User: What surface does this nanobody cover on its target, an AA1-like domain-containing protein from Fusarium?

Target: MASRELLVVILNHTNEELNLELESPSLEHAHWLASSDSRPPQEILAGESGMLRCEPNHMGRGFEGSVTYRIVGFEMNNKVTFSWNIPYVGLNKYNCSYPADAFNVKVLGGRGNQAVVVFVFEPSLRSDTN

Starting binder: QVQLQESGGGLVQAGGSLRLSCAGSGRPISDFDVAWFRQAPGKEREFVSSIGGSGRVQVYRDSVKGRFTIARDNAANAVYLQMNSLKPEDTAVYYCAAFSEGGEYDYWGQGTQVTVSS

Predicted starting complex, target first:
Amino acid sequence: MASRELLVVILNHTNEELNLELESPSLEHAHWLASSDSRPPQEILAGESGMLRCEPNHMGRGFEGSVTYRIVGFEMNNKVTFSWNIPYVGLNKYNCSYPADAFNVKVLGGRGNQAVVVFVFEPSLRSDTN
Amino acid sequence: QVQLQESGGGLVQAGGSLRLSCAGSGRPISDFDVAWFRQAPGKEREFVSSIGGSGRVQVYRDSVKGRFTIARDNAANAVYLQMNSLKPEDTAVYYCAAFSEGGEYDYWGQGTQVTVSS
């Protein structure tokens, strides 16, 4: 039986640098693949990409995780988090938190047992006023 | 659904250039964000470059930025990857993939081999 595996691609379509937060990443019931480029990068520069790859610790279990980056140049409300929940049975789920006044995250793909999810971190076109 | 076919791979000397094509059929490839991935033997698949549906947004992995250019040609229903200043480390099978929001599966081509000799 094929095991579940996740490739996460993070596309930084902003003018800001992303730096991995000290207490990130988080994985539950999963581990990073062995290759050196399967762990979340420390930095994702403006206009560049990052990758990570993980798989469950045990066949027949779901897994979840997250990675949080600090958005350089902002002192408050300056974090973006990309999260995944890959159940043993059922649809994969993805959640993001981000400063919605200034930024947006688009979530592409992410279905299947050998899933590839693409998170597009981008400027918001909206003005959030009261 | 869309079917994707890559072409343009081959053997090239270090420092050389190749242009890969990703031709769509079925649905217009313009409906999708398109990305190139590559996989060398014994290594994990890795992201190379992407282009948004409008063609205005392009993203590159750090190691190819400045050497590779992704472009869209609506008249040809295709996406291209122009690869310049090729290095032996660029040797891999290159895949194009089409992605959308809204819960569709991603679609993948069969791959095209690029071999860069020193």

Expert: It covers a strand face bearing the target's L7, V9, L11, L108, V116 and V118, bordered by E48, K106 and R111. Numbering is sequential along each chain, not by an antibody scheme. All structures and binding outcomes here are predictions, with no experimental measurements behind them.

User: Each trial is compared with the reference, the best design so far. How does the binder's CDR3 substitution F99L alter the interaction?

Expert: The predicted interaction is greatly diminished. F99 lies against the target's L108, G109, V116 and V118, while the leucine variant has no reliable pose. Leucine probably cannot fill this hydrophobic patch as the ring does.

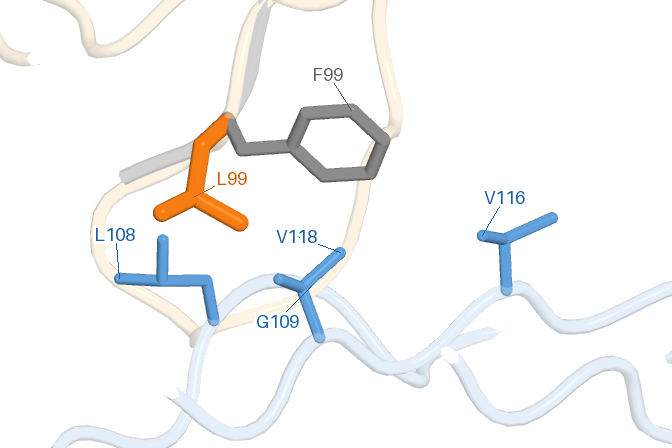
F99L laid onto the reference pose near L108, G109, V116 and V118, with the old side chain gray, the new orange and target residues blue. In every panel, a dashed line is a polar contact in that particular model; the text counts only contacts that most of the models share.

User: Judge F32Y in CDR1, V57R in CDR2 and Y105D in CDR3 together: does binding drop?

Expert: No, predicted binding climbs, and this becomes the reference. Position 32 makes no lasting contact either way. R57 keeps valine's contact with the target's H13, reaches V120 and forms a salt bridge with E122, despite nearby K106. D105 pairs with the target's R111, where tyrosine only packed. Charge pairing may help, but no single substitution can be credited.

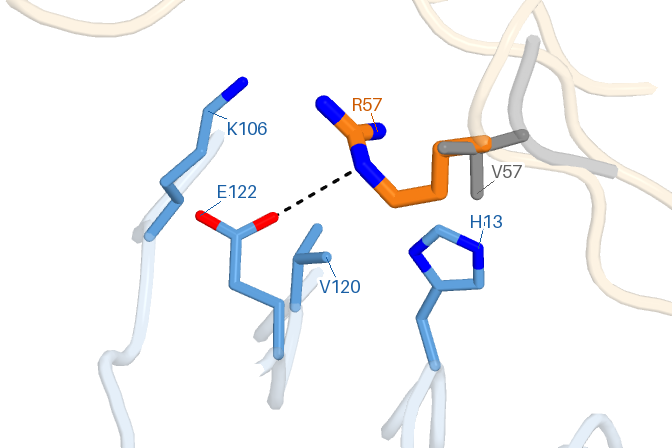
V57R with the target's H13, K106, V120 and E122.

User: Imagine the reference with R57I, F99R and CDR3's D106T. How would affinity compare?

Expert: Predicted affinity is far lower. No dependable pose emerges to compare with R57's salt bridge, F99's packing or D106's light touch on the target's R111. Putting a charge on the hydrophobic patch is a plausible cause, though not isolated.

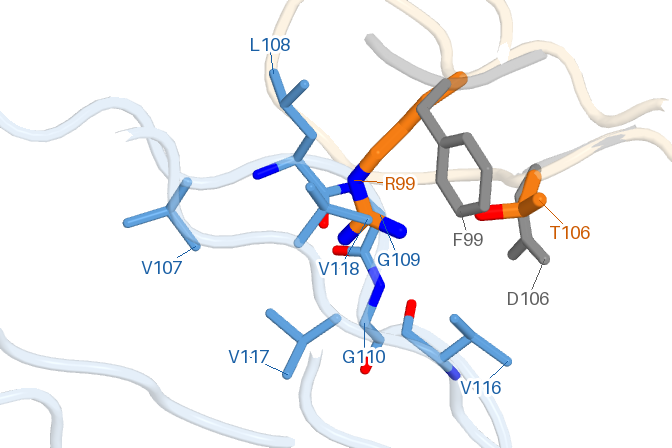
F99R and D106T laid onto the reference pose near the target's L108, G109, V116 and V118.

User: Tell me what F99Y alone does to affinity.

Expert: It sharply lowers predicted affinity. Tyrosine still meets the target's L108 and V118 and touches G109, but loses V116, while the binder's R57 loses E122. The added hydroxyl seems to fit poorly in this nonpolar site.

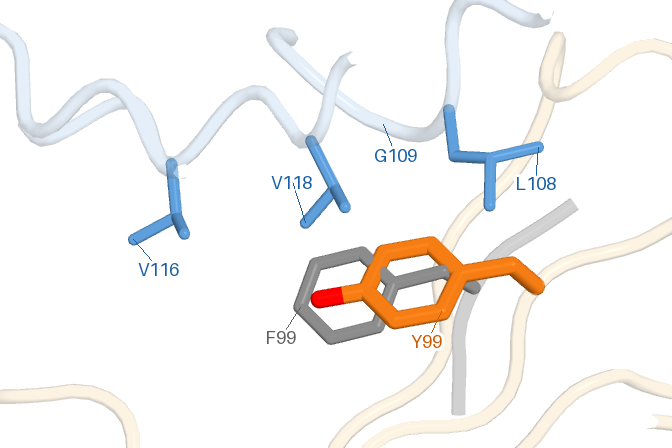
F99Y with the target's L108, G109, V116 and V118.

User: How does F99Y combined with V59T in CDR2 and S100G in CDR3 alter the interaction?

Expert: The modelled interaction is much weaker. T59 keeps the target's L11 and hydrogen-bonds to H13, but gives up valine's contacts with E48 and S49. G100 loses serine's backbone hydrogen bond to the target's G109. Y99 again misses V116 and could explain the drop by itself.

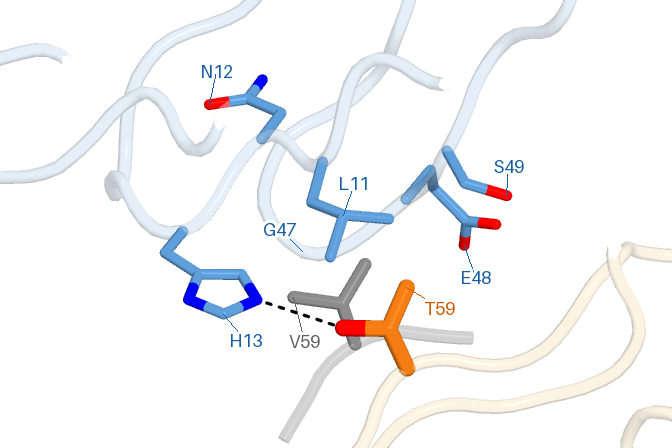
V59T with the target's L11, H13, E48 and S49.

User: Judge F99N, S100R and E104T, all in CDR3: does binding drop?

Expert: Yes, predicted binding drops steeply. The reference has F99's packing, S100's backbone bond and E104 grazing the target's R111; the variant cannot be placed with confidence. Losing the phenyl ring is again the likely culprit.

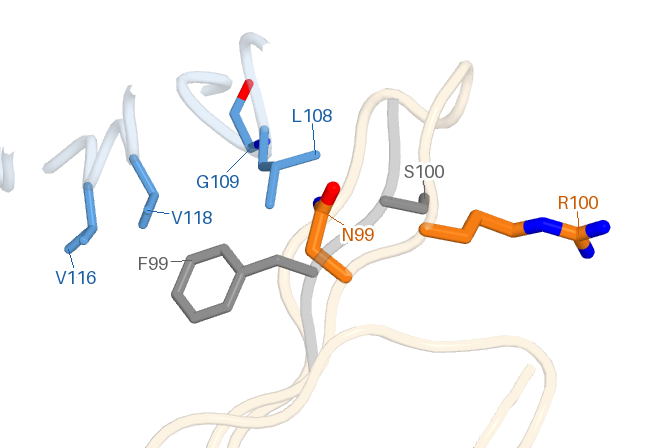
F99N and S100R laid onto the reference pose near the target's L108, G109, V116 and V118.

User: Suppose only D105A differs from the reference. How would affinity compare?

Expert: Expected affinity is comparable. Alanine merely brushes the target's R111, so aspartate's salt bridge appears dispensable. The reference stays.

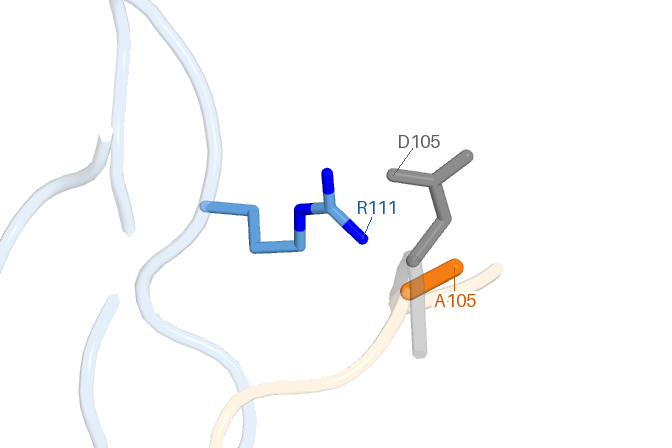
D105A with the target's R111.

User: What does S100G do on its own?

Expert: It lowers predicted affinity. The backbone bond to the target's G109 gives way to faint contact with L108 and G109. Glycine may make the loop too flexible.

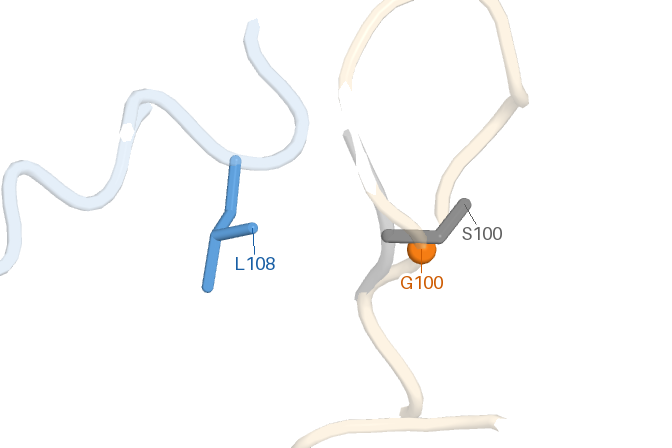
S100G with the target's L108.

User: State how D106G alters the interaction.

Expert: The computed interaction is diminished. Aspartate only grazes the target's R111, and glycine holds no contact, while the binder's R57 shifts away from E122. So little is lost directly that loop flexibility may be responsible.

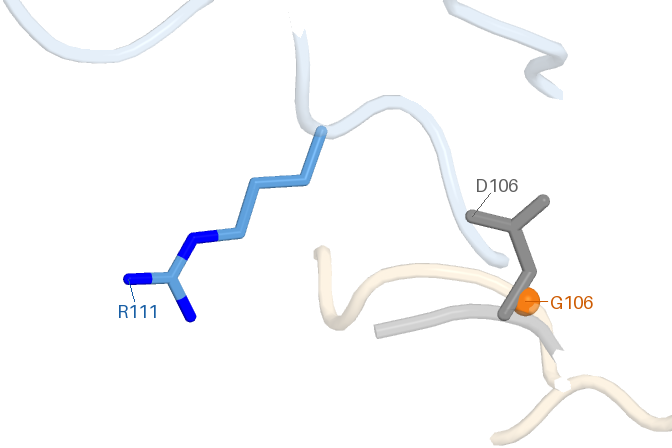
D106G with the target's R111.

User: Judge S100Q: does binding drop?

Expert: No, predicted binding rises, making this the new reference. Glutamine only skims the target's L108 and, like glycine, loses the backbone bond to G109. That bond is apparently not decisive, and the contacts do not explain the gain.

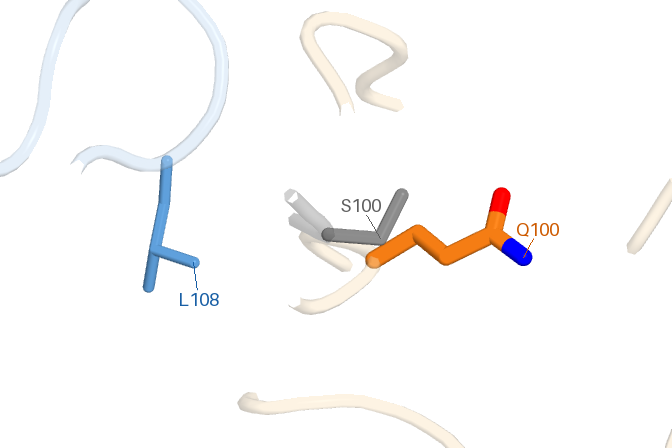
S100Q with the target's L108.

User: Imagine adding D33L in CDR1. How would affinity compare?

Expert: Predicted affinity is higher, and the substitution is carried forward. Aspartate touched the target's L108 and paired with K106. Leucine packs against both L11 and L108, while the binder's E101 takes over the K106 salt bridge. This probably extends the hydrophobic contact while keeping the lysine paired.

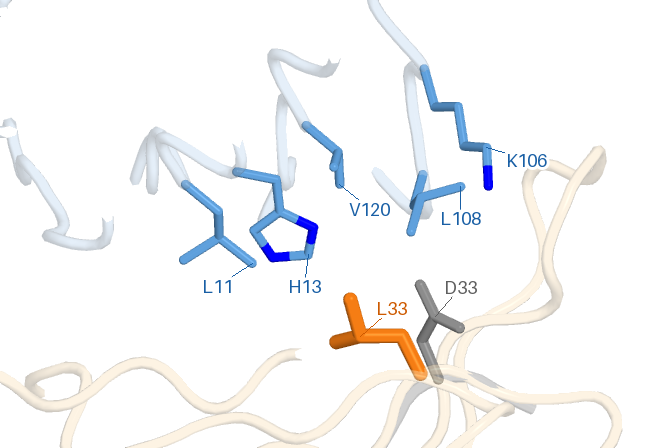
D33L with the target's L11, H13, K106, L108 and V120.

User: Tell me what S54K in CDR2 does to affinity.

Expert: It leaves predicted affinity about unchanged. Neither serine nor lysine stays in contact with the target, so the reference stands.

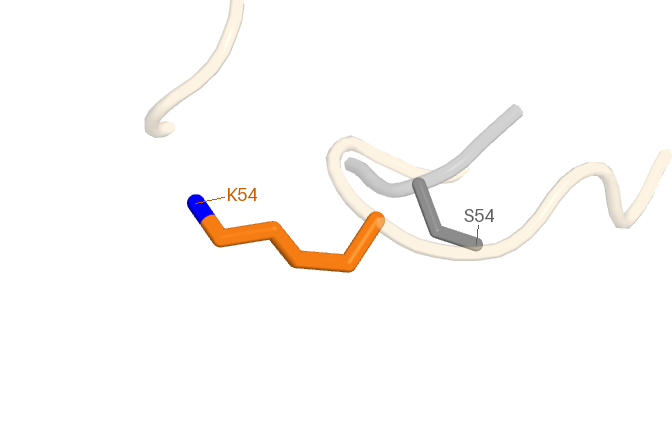
S54K, with no target residue close enough to draw.

User: How does D106S alter the interaction?

Expert: The modelled interaction is essentially unaltered. D106 now rests on the target's G109. Serine loses that contact, but the binder's G103 and E104 gain backbone bonds to G109 and R111, which may compensate. The reference keeps aspartate.

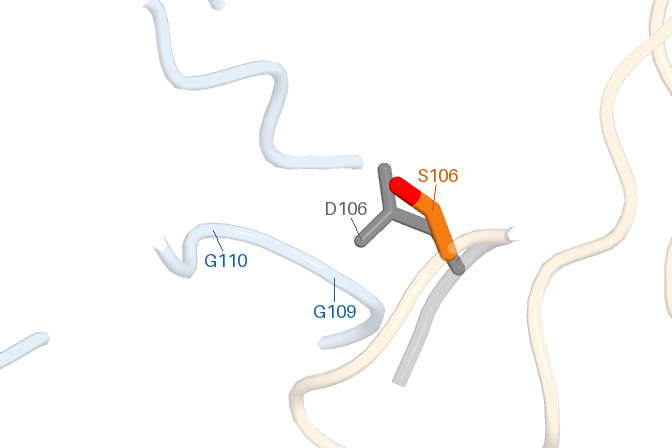
D106S with the target's G109 and G110.

User: Judge D105S: does binding drop?

Expert: No, predicted binding holds steady. Serine trades the salt bridge for glancing contact with the target's G109 and R111, echoing the alanine trial. D105 stays.

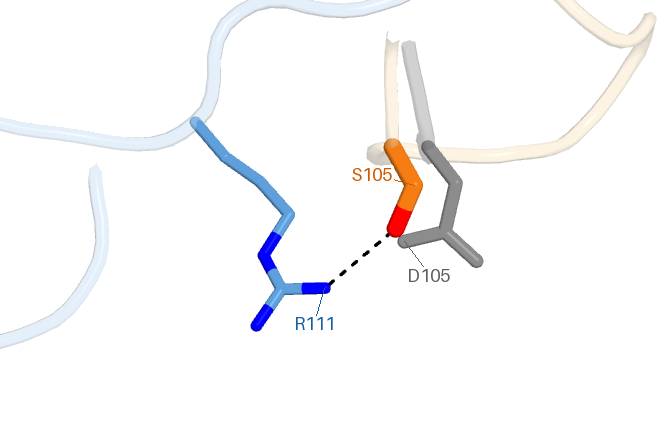
D105S with the target's R111.

User: Picture R56G in CDR2 with E104I and D105E. How would affinity compare?

Expert: Expected affinity is similar, so the reference stays. Position 56 has no persistent contact before or after. E104, which now forms a salt bridge with the target's R111, becomes an isoleucine lying against it, while E105 preserves aspartate's charge pair.

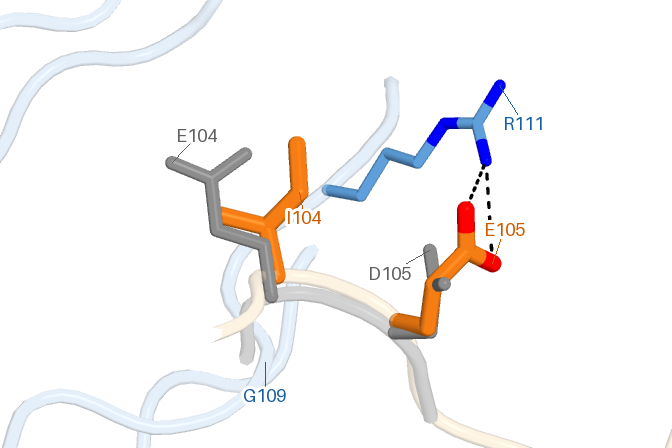
E104I and D105E with the target's G109 and R111.

User: What do G53S and Q58T in CDR2, together with E104L, do to affinity?

Expert: They leave predicted affinity roughly unchanged and are not kept. Position 53 stays off the target, and 58 grazes its G47 either way. L104 swaps the salt bridge for light contact with the target's G109, G110 and R111, suggesting a tolerant edge.

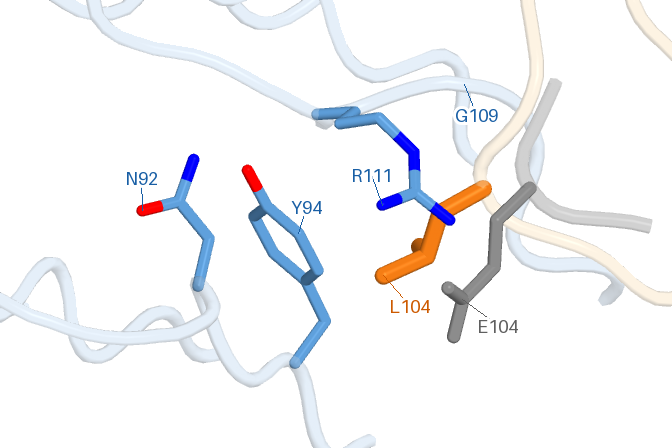
E104L with the target's N92, Y94, G109 and R111.

User: State how R57L alters the interaction.

Expert: The predicted interaction is diminished. In this reference, arginine packs against the target's H13 and hydrogen-bonds to its backbone. Leucine keeps only the packing, and the binder's L33 loses the target's L11. Arginine's long, polar side chain may help anchor this edge.

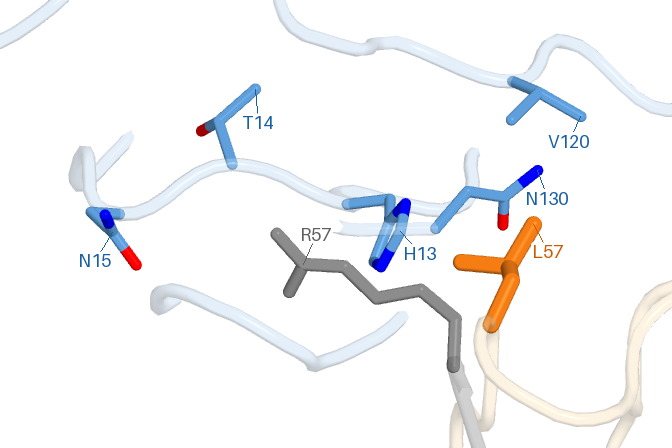
R57L with the target's H13, T14, N15 and V120.

User: Which design is best overall?

Expert: The one carrying F32Y, D33L, V57R, S100Q and Y105D. It is predicted to bind far better than the start, with a confidently modelled interface.

Final binder: QVQLQESGGGLVQAGGSLRLSCAGSGRPISDYLVAWFRQAPGKEREFVSSIGGSGRRQVYRDSVKGRFTIARDNAANAVYLQMNSLKPEDTAVYYCAAFQEGGEDDYWGQGTQVTVSS

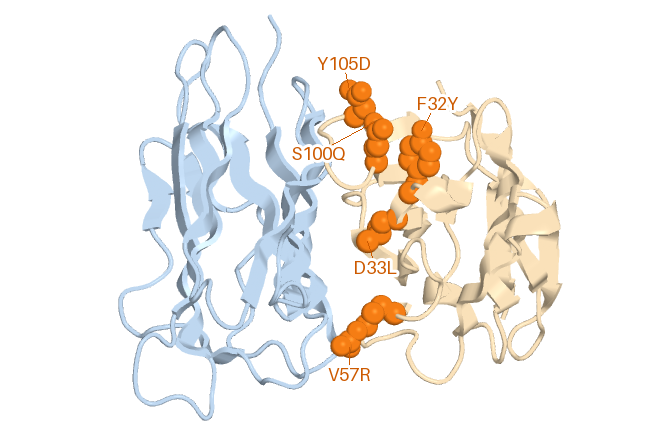
The final complex, target pale blue and binder pale orange, with side chains that differ from the start as orange spheres.

User: What does this target want from a binder?

Expert: The predictions favor hydrophobic coverage of the strand face: phenylalanine at binder position 99 against the target's L108, V116 and V118, and leucine at 33 against L11 and L108. The binder's framework F37, F47 and W108 cover the neighboring L7, V9, L11 and V116, though no trial varies them.

At the rim, they favor arginine at binder position 57 beside the target's H13 and glutamine at 100, with E101 pairing with the target's K106. Acids at binder positions 104 and 105 suit the target's R111 but appear individually optional. They argue against replacing F99, even with tyrosine, and against leucine at 57 or glycine at 100 or 106.